# Tuning a nanobody against a fungal Apple domain protein

The target is an Apple domain-containing protein from Penicillium brevicompactum: MPSIYASVFLATALALSGAQASSECYQSVHNSTMGFFSGAAFSFSYEVQTAADCLNWCGSLEKCQAWLYVGTECDLYRTAPLSVAEIPGFTLGACV

The starting binder is a 124-residue nanobody: QVQLQESGGGLVQTGGSLRLSCKASGRTFIIYPFAWSRQAPGKQREFVASIRYDSGGAYYSGSVKGRFTVSRDNAKETVYLQMNDLKPEDSAVYYCAAGLPGFRPSKLDKYEYWGRGTQVTVSS

Computed backbone of the complex, before any changes:
Amino acid sequence: MPSIYASVFLATALALSGAQASSECYQSVHNSTMGFFSGAAFSFSYEVQTAADCLNWCGSLEKCQAWLYVGTECDLYRTAPLSVAEIPGFTLGACV
Amino acid sequence: QVQLQESGGGLVQTGGSLRLSCKASGRTFIIYPFAWSRQAPGKQREFVASIRYDSGGAYYSGSVKGRFTVSRDNAKETVYLQMNDLKPEDSAVYYCAAGLPGFRPSKLDKYEYWGRGTQVTVSS
Repeated sequence: MPSIYASVFLATALALSGAQASSECYQSVHNSTMGFFSGAAFSFSYEVQTAADCLNWCGSLEKCQAWLYVGTECDLYRTAPLSVAEIPGFTLGACV
Repeated sequence: QVQLQESGGGLVQTGGSLRLSCKASGRTFIIYPFAWSRQAPGKQREFVASIRYDSGGAYYSGSVKGRFTVSRDNAKETVYLQMNDLKPEDSAVYYCAAGLPGFRPSKLDKYEYWGRGTQVTVSS
């Protein structure tokens, strides 16, 4: 198993082993990326000053699997996004 | 570019109902929050309601909360405002607006695209 995972830069090989990191998927940051989700954010705020603050908020909540940040808006989701798109201004934290 | 066209305005008696529609044309409808605003003669434009791009959140001004409902249909690229229990003070031109997300929904100056408006007149 292994320490090999530690060397992985965006490893597609981890897609098959992503189950062990599903609760940590919020740490996978994608700049200029919007996610499209099957349902609404379970929590959101328009007063989050940085993407890092959005990530930390998600990390403080066990049910948070993904987050989306744009402007000062932070949206928190219980699921991974269904799809993604490259859109300037959005930052996505999720396994994709 | 997003173009917006409101419809469904008209004359209605106090206590009545109307449903406004806002048809959007343009590409990326699903990334935009939408807002409804209104302006009566001699008054400033005011926020009425908004709906988030993720189909979950709606926001209402205190004057309409409980009486108005905003919704969206992404397949039809249309936003709706159901207005119930209408009062004479609801008489105004109603405008649909769209803009990039990331800001409080009531900040009307953040909405880049605006429709031409539809008149709602509530008689006693």

The target's site combines hydrophobic strand residues (Met34, Phe36, Phe44, Leu68, Val70, Phe90), an acidic strand pair (Glu73, Asp75) and loop residues including Ala40, Ala41, Tyr46, Glu47 and Thr72. The binder meets it with all three of its binding loops, CDR1 to CDR3. Numbering is sequential along each chain, rather than by an antibody scheme.

All structures and binding changes here are computed, not measured. Each variant is compared with the template, the best design so far.

## G56Y/F103V

Is G56Y/F103V predicted to weaken or strengthen binding?

Result: It weakens predicted binding. In CDR2, Gly56 only grazes the target's Ala40, whereas tyrosine rests against Gly39 and Ala40 and hydrogen-bonds to the Ser38 backbone. In CDR3, valine keeps Phe103's light contact with Tyr46 but not Glu73. The binder's Tyr53 gains a hydrogen bond to Glu73, but its Gly102 loses a backbone bond to Thr72, which may outweigh the gains.

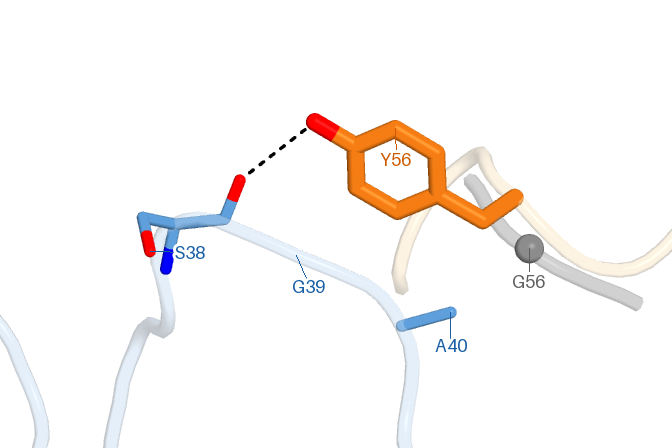
G56Y beside target Ser38, Gly39 and Ala40, with the old side chain gray, the new one orange and target residues blue. Throughout, dashed lines are the polar contacts of just the one model drawn; the text goes by what most predictions agree on, which may be fewer bonds.

## P101D/F103I

How would you characterise the predicted outcome of P101D/F103I?

Result: Greatly impaired binding, with no reliable placement in the model. Pro101 in CDR3 normally lies against the target's Val70 and Phe90, a greasy surface that probably suits aspartate poorly. The mutation at the more peripheral Phe103 may also contribute.

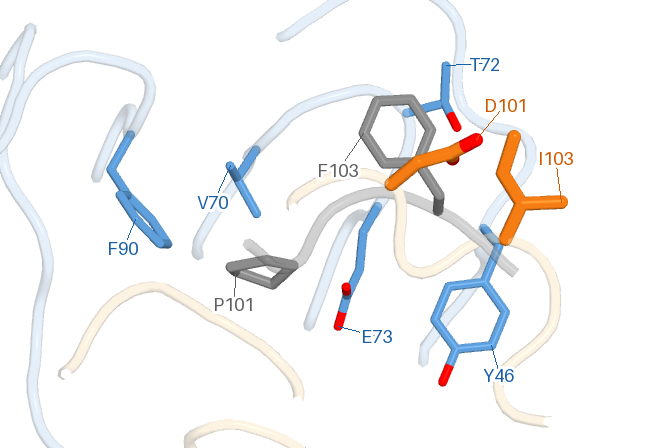
P101D/F103I with target Tyr46, Val70, Thr72, Glu73 and Phe90.

## P105A

Claim: P105A is a better predicted binder than the template. Do you agree?

Result: Disagree; it is predicted to bind worse. Pro105 in CDR3 sits against the target's Tyr46, which alanine only brushes. The proline ring probably supplies both contact surface and loop stiffness, and a new bond from binder Tyr53 to Glu73 does not compensate.

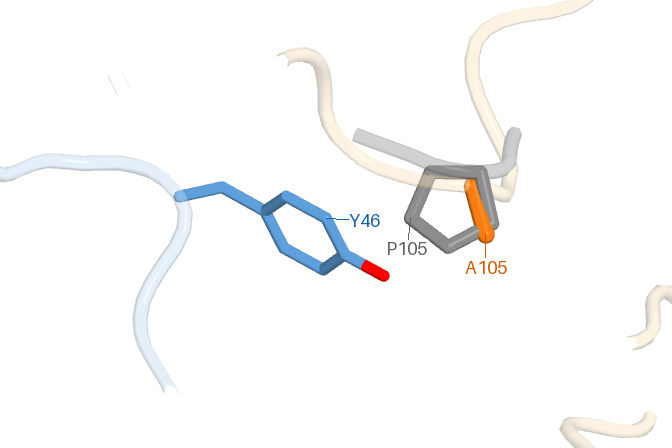
P105A beside target Tyr46.

## I31F/P101Y

If you tried I31F/P101Y, what would you anticipate?

Result: A large predicted decline. Ile31 in CDR1 contacts the target's Met34, Phe36 and Ile87, and phenylalanine loses Met34. Tyrosine at 101 keeps Phe90 but loses Val70, while binder Ile30 comes away from Phe36. These hydrophobic surfaces seem to reward fit over bulk, though the two mutations cannot be separated.

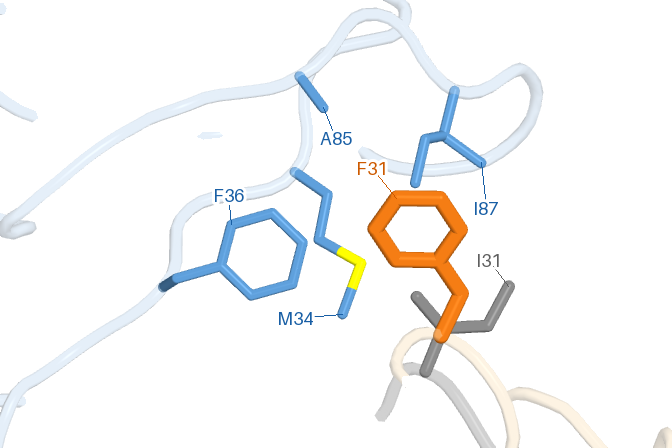
I31F with target Met34, Phe36, Ala85 and Ile87.

## T28N/Y53F

What happens to binding if we go with T28N/Y53F?

Result: It is predicted to improve, and this becomes the template. Position 28 in CDR1 has no stable contact before or after. In CDR2, Phe53 keeps tyrosine's contacts with the target's Met34 and Leu68 but gives up its hydrogen bond to Asp75. A plain ring may suit this partly hydrophobic spot, but neither mutation is tested alone.

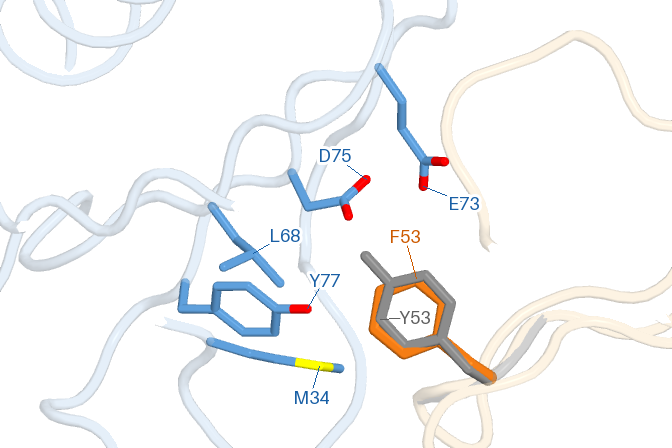
Y53F with target Met34, Leu68, Glu73, Asp75 and Tyr77.

## G102P/R104K

Should G102P/R104K weaken or strengthen binding?

Result: It sharply weakens predicted binding, leaving no trustworthy docking. In the template's CDR3, the Gly102 backbone bonds to the target's Thr72 and Glu73, while Arg104 lies along Tyr46 and forms a salt bridge with Glu47. Proline restricts the backbone and lacks an amide hydrogen, and lysine lacks arginine's broad, flat tip. Either could matter.

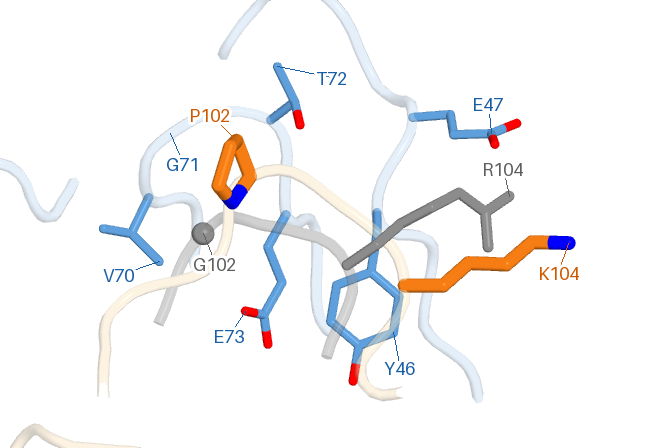
G102P/R104K with target Tyr46, Glu47, Thr72 and Glu73.

## D54E/S55T

How would you describe binding after D54E/S55T?

Result: Impaired, by prediction. Asp54 in CDR2 nestles against the target's Ala40 and hydrogen-bonds to the Ala41 backbone and Tyr77. Glutamate merely skims Gly35, Phe37 and Tyr77, suggesting that it is too long despite the same charge. Threonine at 55 touches Ala40 as lightly as serine does.

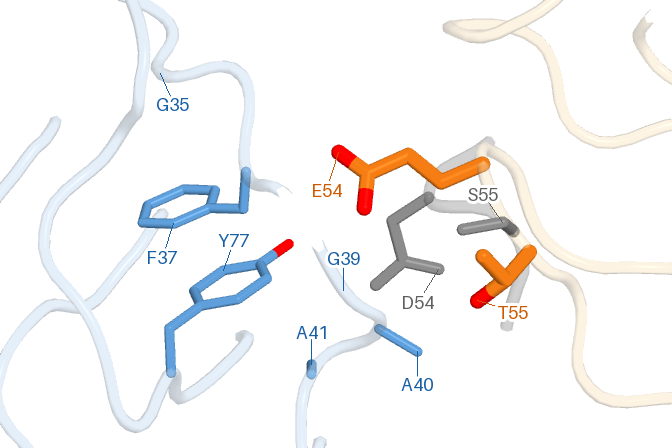
D54E/S55T with target Gly35, Phe37, Ala40, Ala41 and Tyr77.

## R52I/L100R

Would you agree that R52I/L100R should bind better than the template?

Result: No; it is predicted to bind far worse, and its position is uncertain. Arg52 in CDR2 rests on the target's Phe44, hydrogen-bonds to Tyr46 and forms salt bridges with Glu73 and Asp75. Isoleucine cannot make those polar links, a likely cause, although replacing CDR3's Leu100, which has no lasting contact, could also disturb the loop.

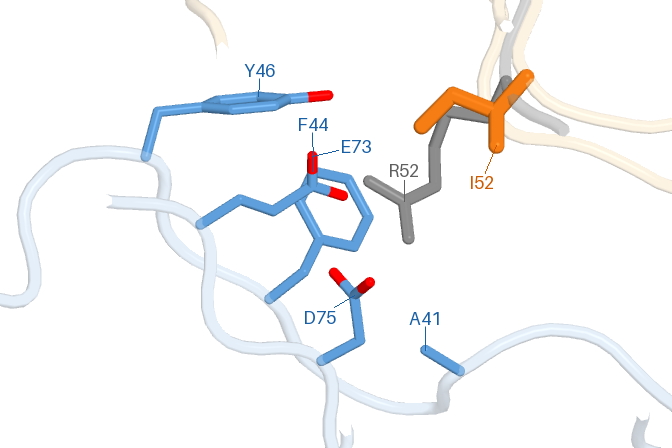
R52I, laid onto the template's pose, with target Phe44, Tyr46, Glu73 and Asp75.

## S55D/Y59D

What outcome would you expect from S55D/Y59D?

Result: A steep predicted decline, with no dependable binding arrangement. In the template's CDR2, Ser55 grazes the target's Ala40 and Tyr59 leans on Phe44. The pair removes an aromatic contact and adds negative charge facing an already acidic site, both plausible costs.

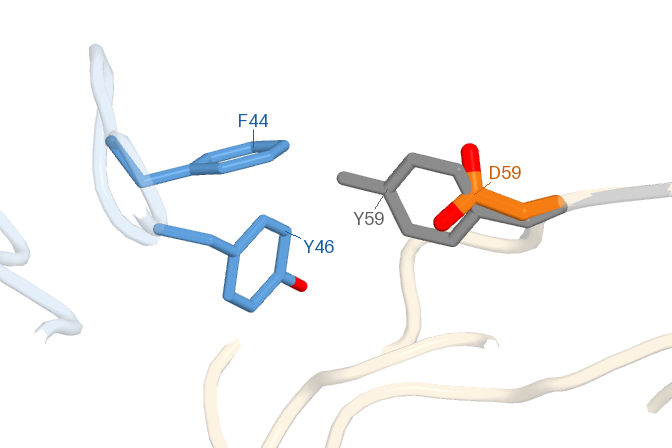
Y59D, laid onto the template's pose, with target Phe44 and Tyr46.

## G102D

What happens if we choose G102D?

Result: Predicted binding gets much weaker, and the model cannot settle on a placement. This single mutation shows that the position matters. Glycine probably lets the CDR3 backbone approach the target's Thr72 and Glu73 where aspartate, like proline earlier, does not fit. Repulsion from Glu73 may add to the cost.

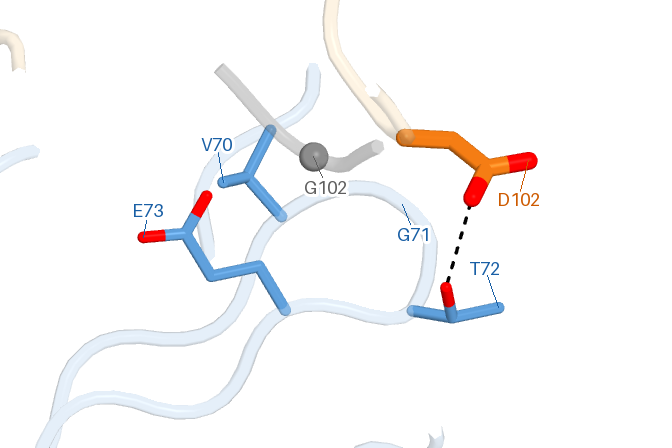
G102D with target Val70, Gly71, Thr72 and Glu73.

## R52W/D54E

Does R52W/D54E weaken or strengthen predicted binding?

Result: It weakens it greatly, and no convincing complex emerges. Tryptophan cannot reproduce Arg52's salt bridges to the target's Glu73 and Asp75, and glutamate again replaces the Asp54 that fits against Ala40 and Ala41. The loss exceeds that of D54E/S55T, which points tentatively to the arginine.

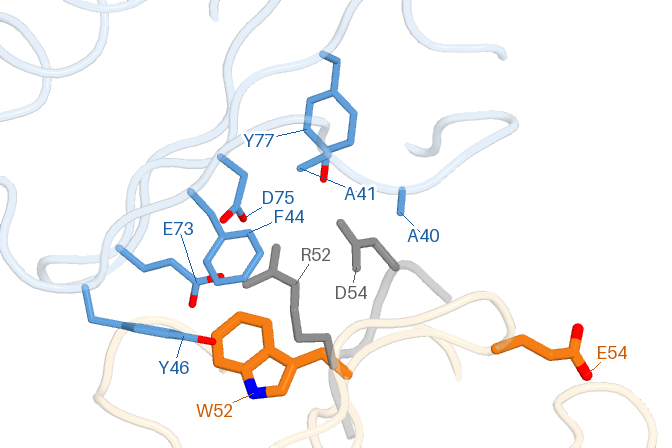
R52W/D54E, laid onto the template's pose, with target Ala40, Ala41, Phe44, Glu73 and Asp75.

## S106T

How would you characterise the effect of S106T?

Result: Improved predicted binding, giving a new template. Neither residue at this CDR3 position holds a contact with the target. Elsewhere, binder Phe53 loses Leu68, Asp54 loses its bond to Tyr77, and Tyr59 loses Phe44. The contacts do not explain the gain.

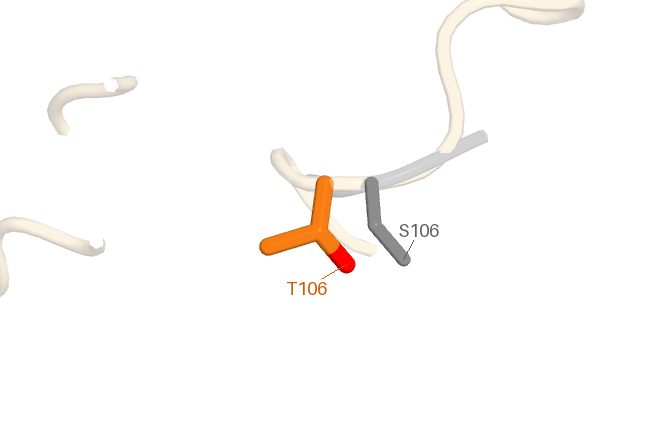
S106T, with no target residue near enough to draw.

## D54R

Claim: D54R is expected to outperform the template. Agree or disagree?

Result: Disagree; its predicted binding is far worse. Arginine reaches the target's Met34 and Tyr77 but abandons Ala40 and the Ala41 backbone. Binder Phe53 gains Phe90, while Gly102 loses its bond to Glu73. As with glutamate, the longer side chain seems unable to sit where aspartate does.

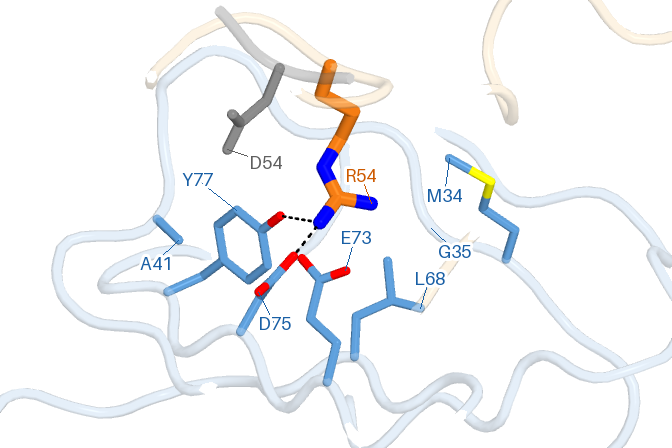
D54R with target Met34, Ala41, Glu73, Asp75 and Tyr77.

## S55G/A58T

If you tried S55G/A58T, what would you expect?

Result: A predicted improvement, and both mutations join the template. Neither CDR2 position keeps a persistent target contact before or after, so contacts offer no explanation. Glycine might ease the turn beside the binder's Asp54, but its effect cannot be separated from the threonine's.

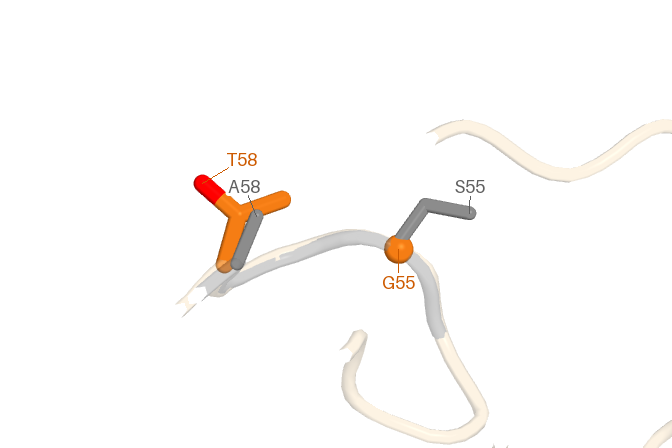
S55G/A58T, with no target residue near enough to draw.

## N28S/D54R

What happens to binding with N28S/D54R?

Result: It is predicted to get much weaker. Serine loses Asn28's faint contact with the target's Ile87. Arg54 again reaches Met34 and Tyr77, and now forms salt bridges with Glu73 and Asp75, yet it still gives up Ala40 and Ala41. Binder Phe53 trades Asp75 for Phe90, and Gly102's bond to Glu73 shifts to the target backbone. Complementary charge apparently cannot replace aspartate's fit.

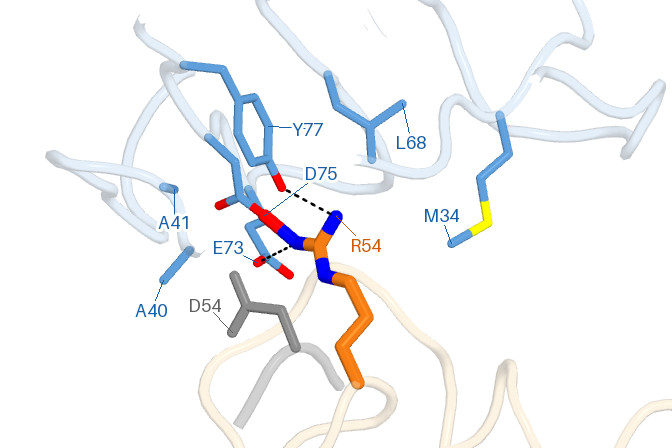
D54R with target Met34, Ala40, Ala41, Glu73, Asp75 and Tyr77.

## I30G

Is I30G predicted to weaken or strengthen binding?

Result: Neither; predicted binding is about steady, and the template stays. Ile30 in CDR1 rests on the target's Phe36, whereas glycine only brushes Phe36 and Met34. Binder Ile31 picks up the Phe36 contact, which may offset the loss.

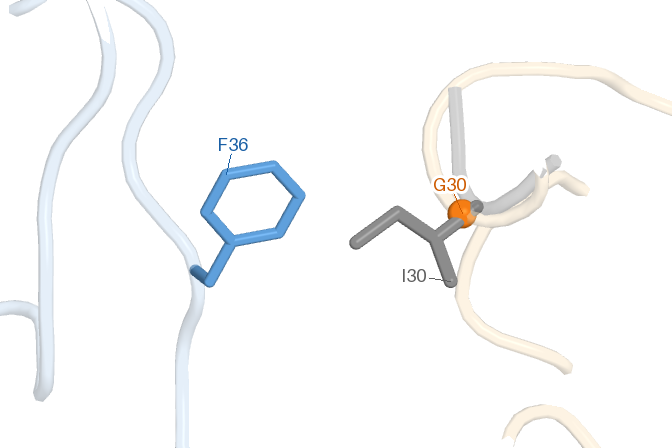
I30G beside target Phe36.

## The final design

The best design carries T28N/Y53F/S55G/A58T/S106T: QVQLQESGGGLVQTGGSLRLSCKASGRNFIIYPFAWSRQAPGKQREFVASIRFDGGGTYYSGSVKGRFTVSRDNAKETVYLQMNDLKPEDSAVYYCAAGLPGFRPTKLDKYEYWGRGTQVTVSS

Its interface is modelled with confidence, and it is predicted to bind far better than the start. Of its mutations, only Y53F is a firm target contact.

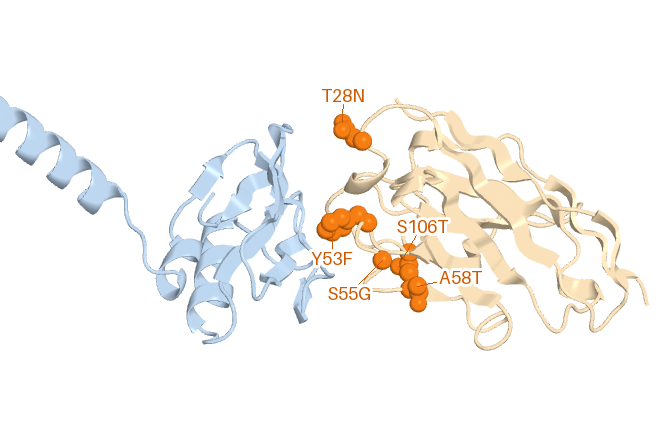
The final complex, with the target pale blue, the binder pale orange and the mutated side chains as orange spheres.

## What this target wants

In the binder's CDR2, the predictions favor arginine at 52 to pair with the target's Glu73 and Asp75, an aromatic ring at 53 against Met34 and Leu68, and a short aspartate at 54 against Ala40 and the Ala41 backbone. In CDR3, they favor proline at 101 on Val70 and Phe90, glycine at 102 for backbone bonds to Thr72 and Glu73, arginine at 104 for Glu47, and proline at 105 on Tyr46. In CDR1, isoleucine at 31 suits the hydrophobic patch around Ile87, while the side chain at 30 appears dispensable.

The evidence is firmest at 54, 102 and 105, where single mutations lower predicted binding; the other preferences rest on paired mutations and contacts. The predictions discourage longer side chains at 54, replacing Gly102, added bulk at 31 and 101, and new acidic residues facing the site. They favor keeping the central contacts and trying modest changes around them.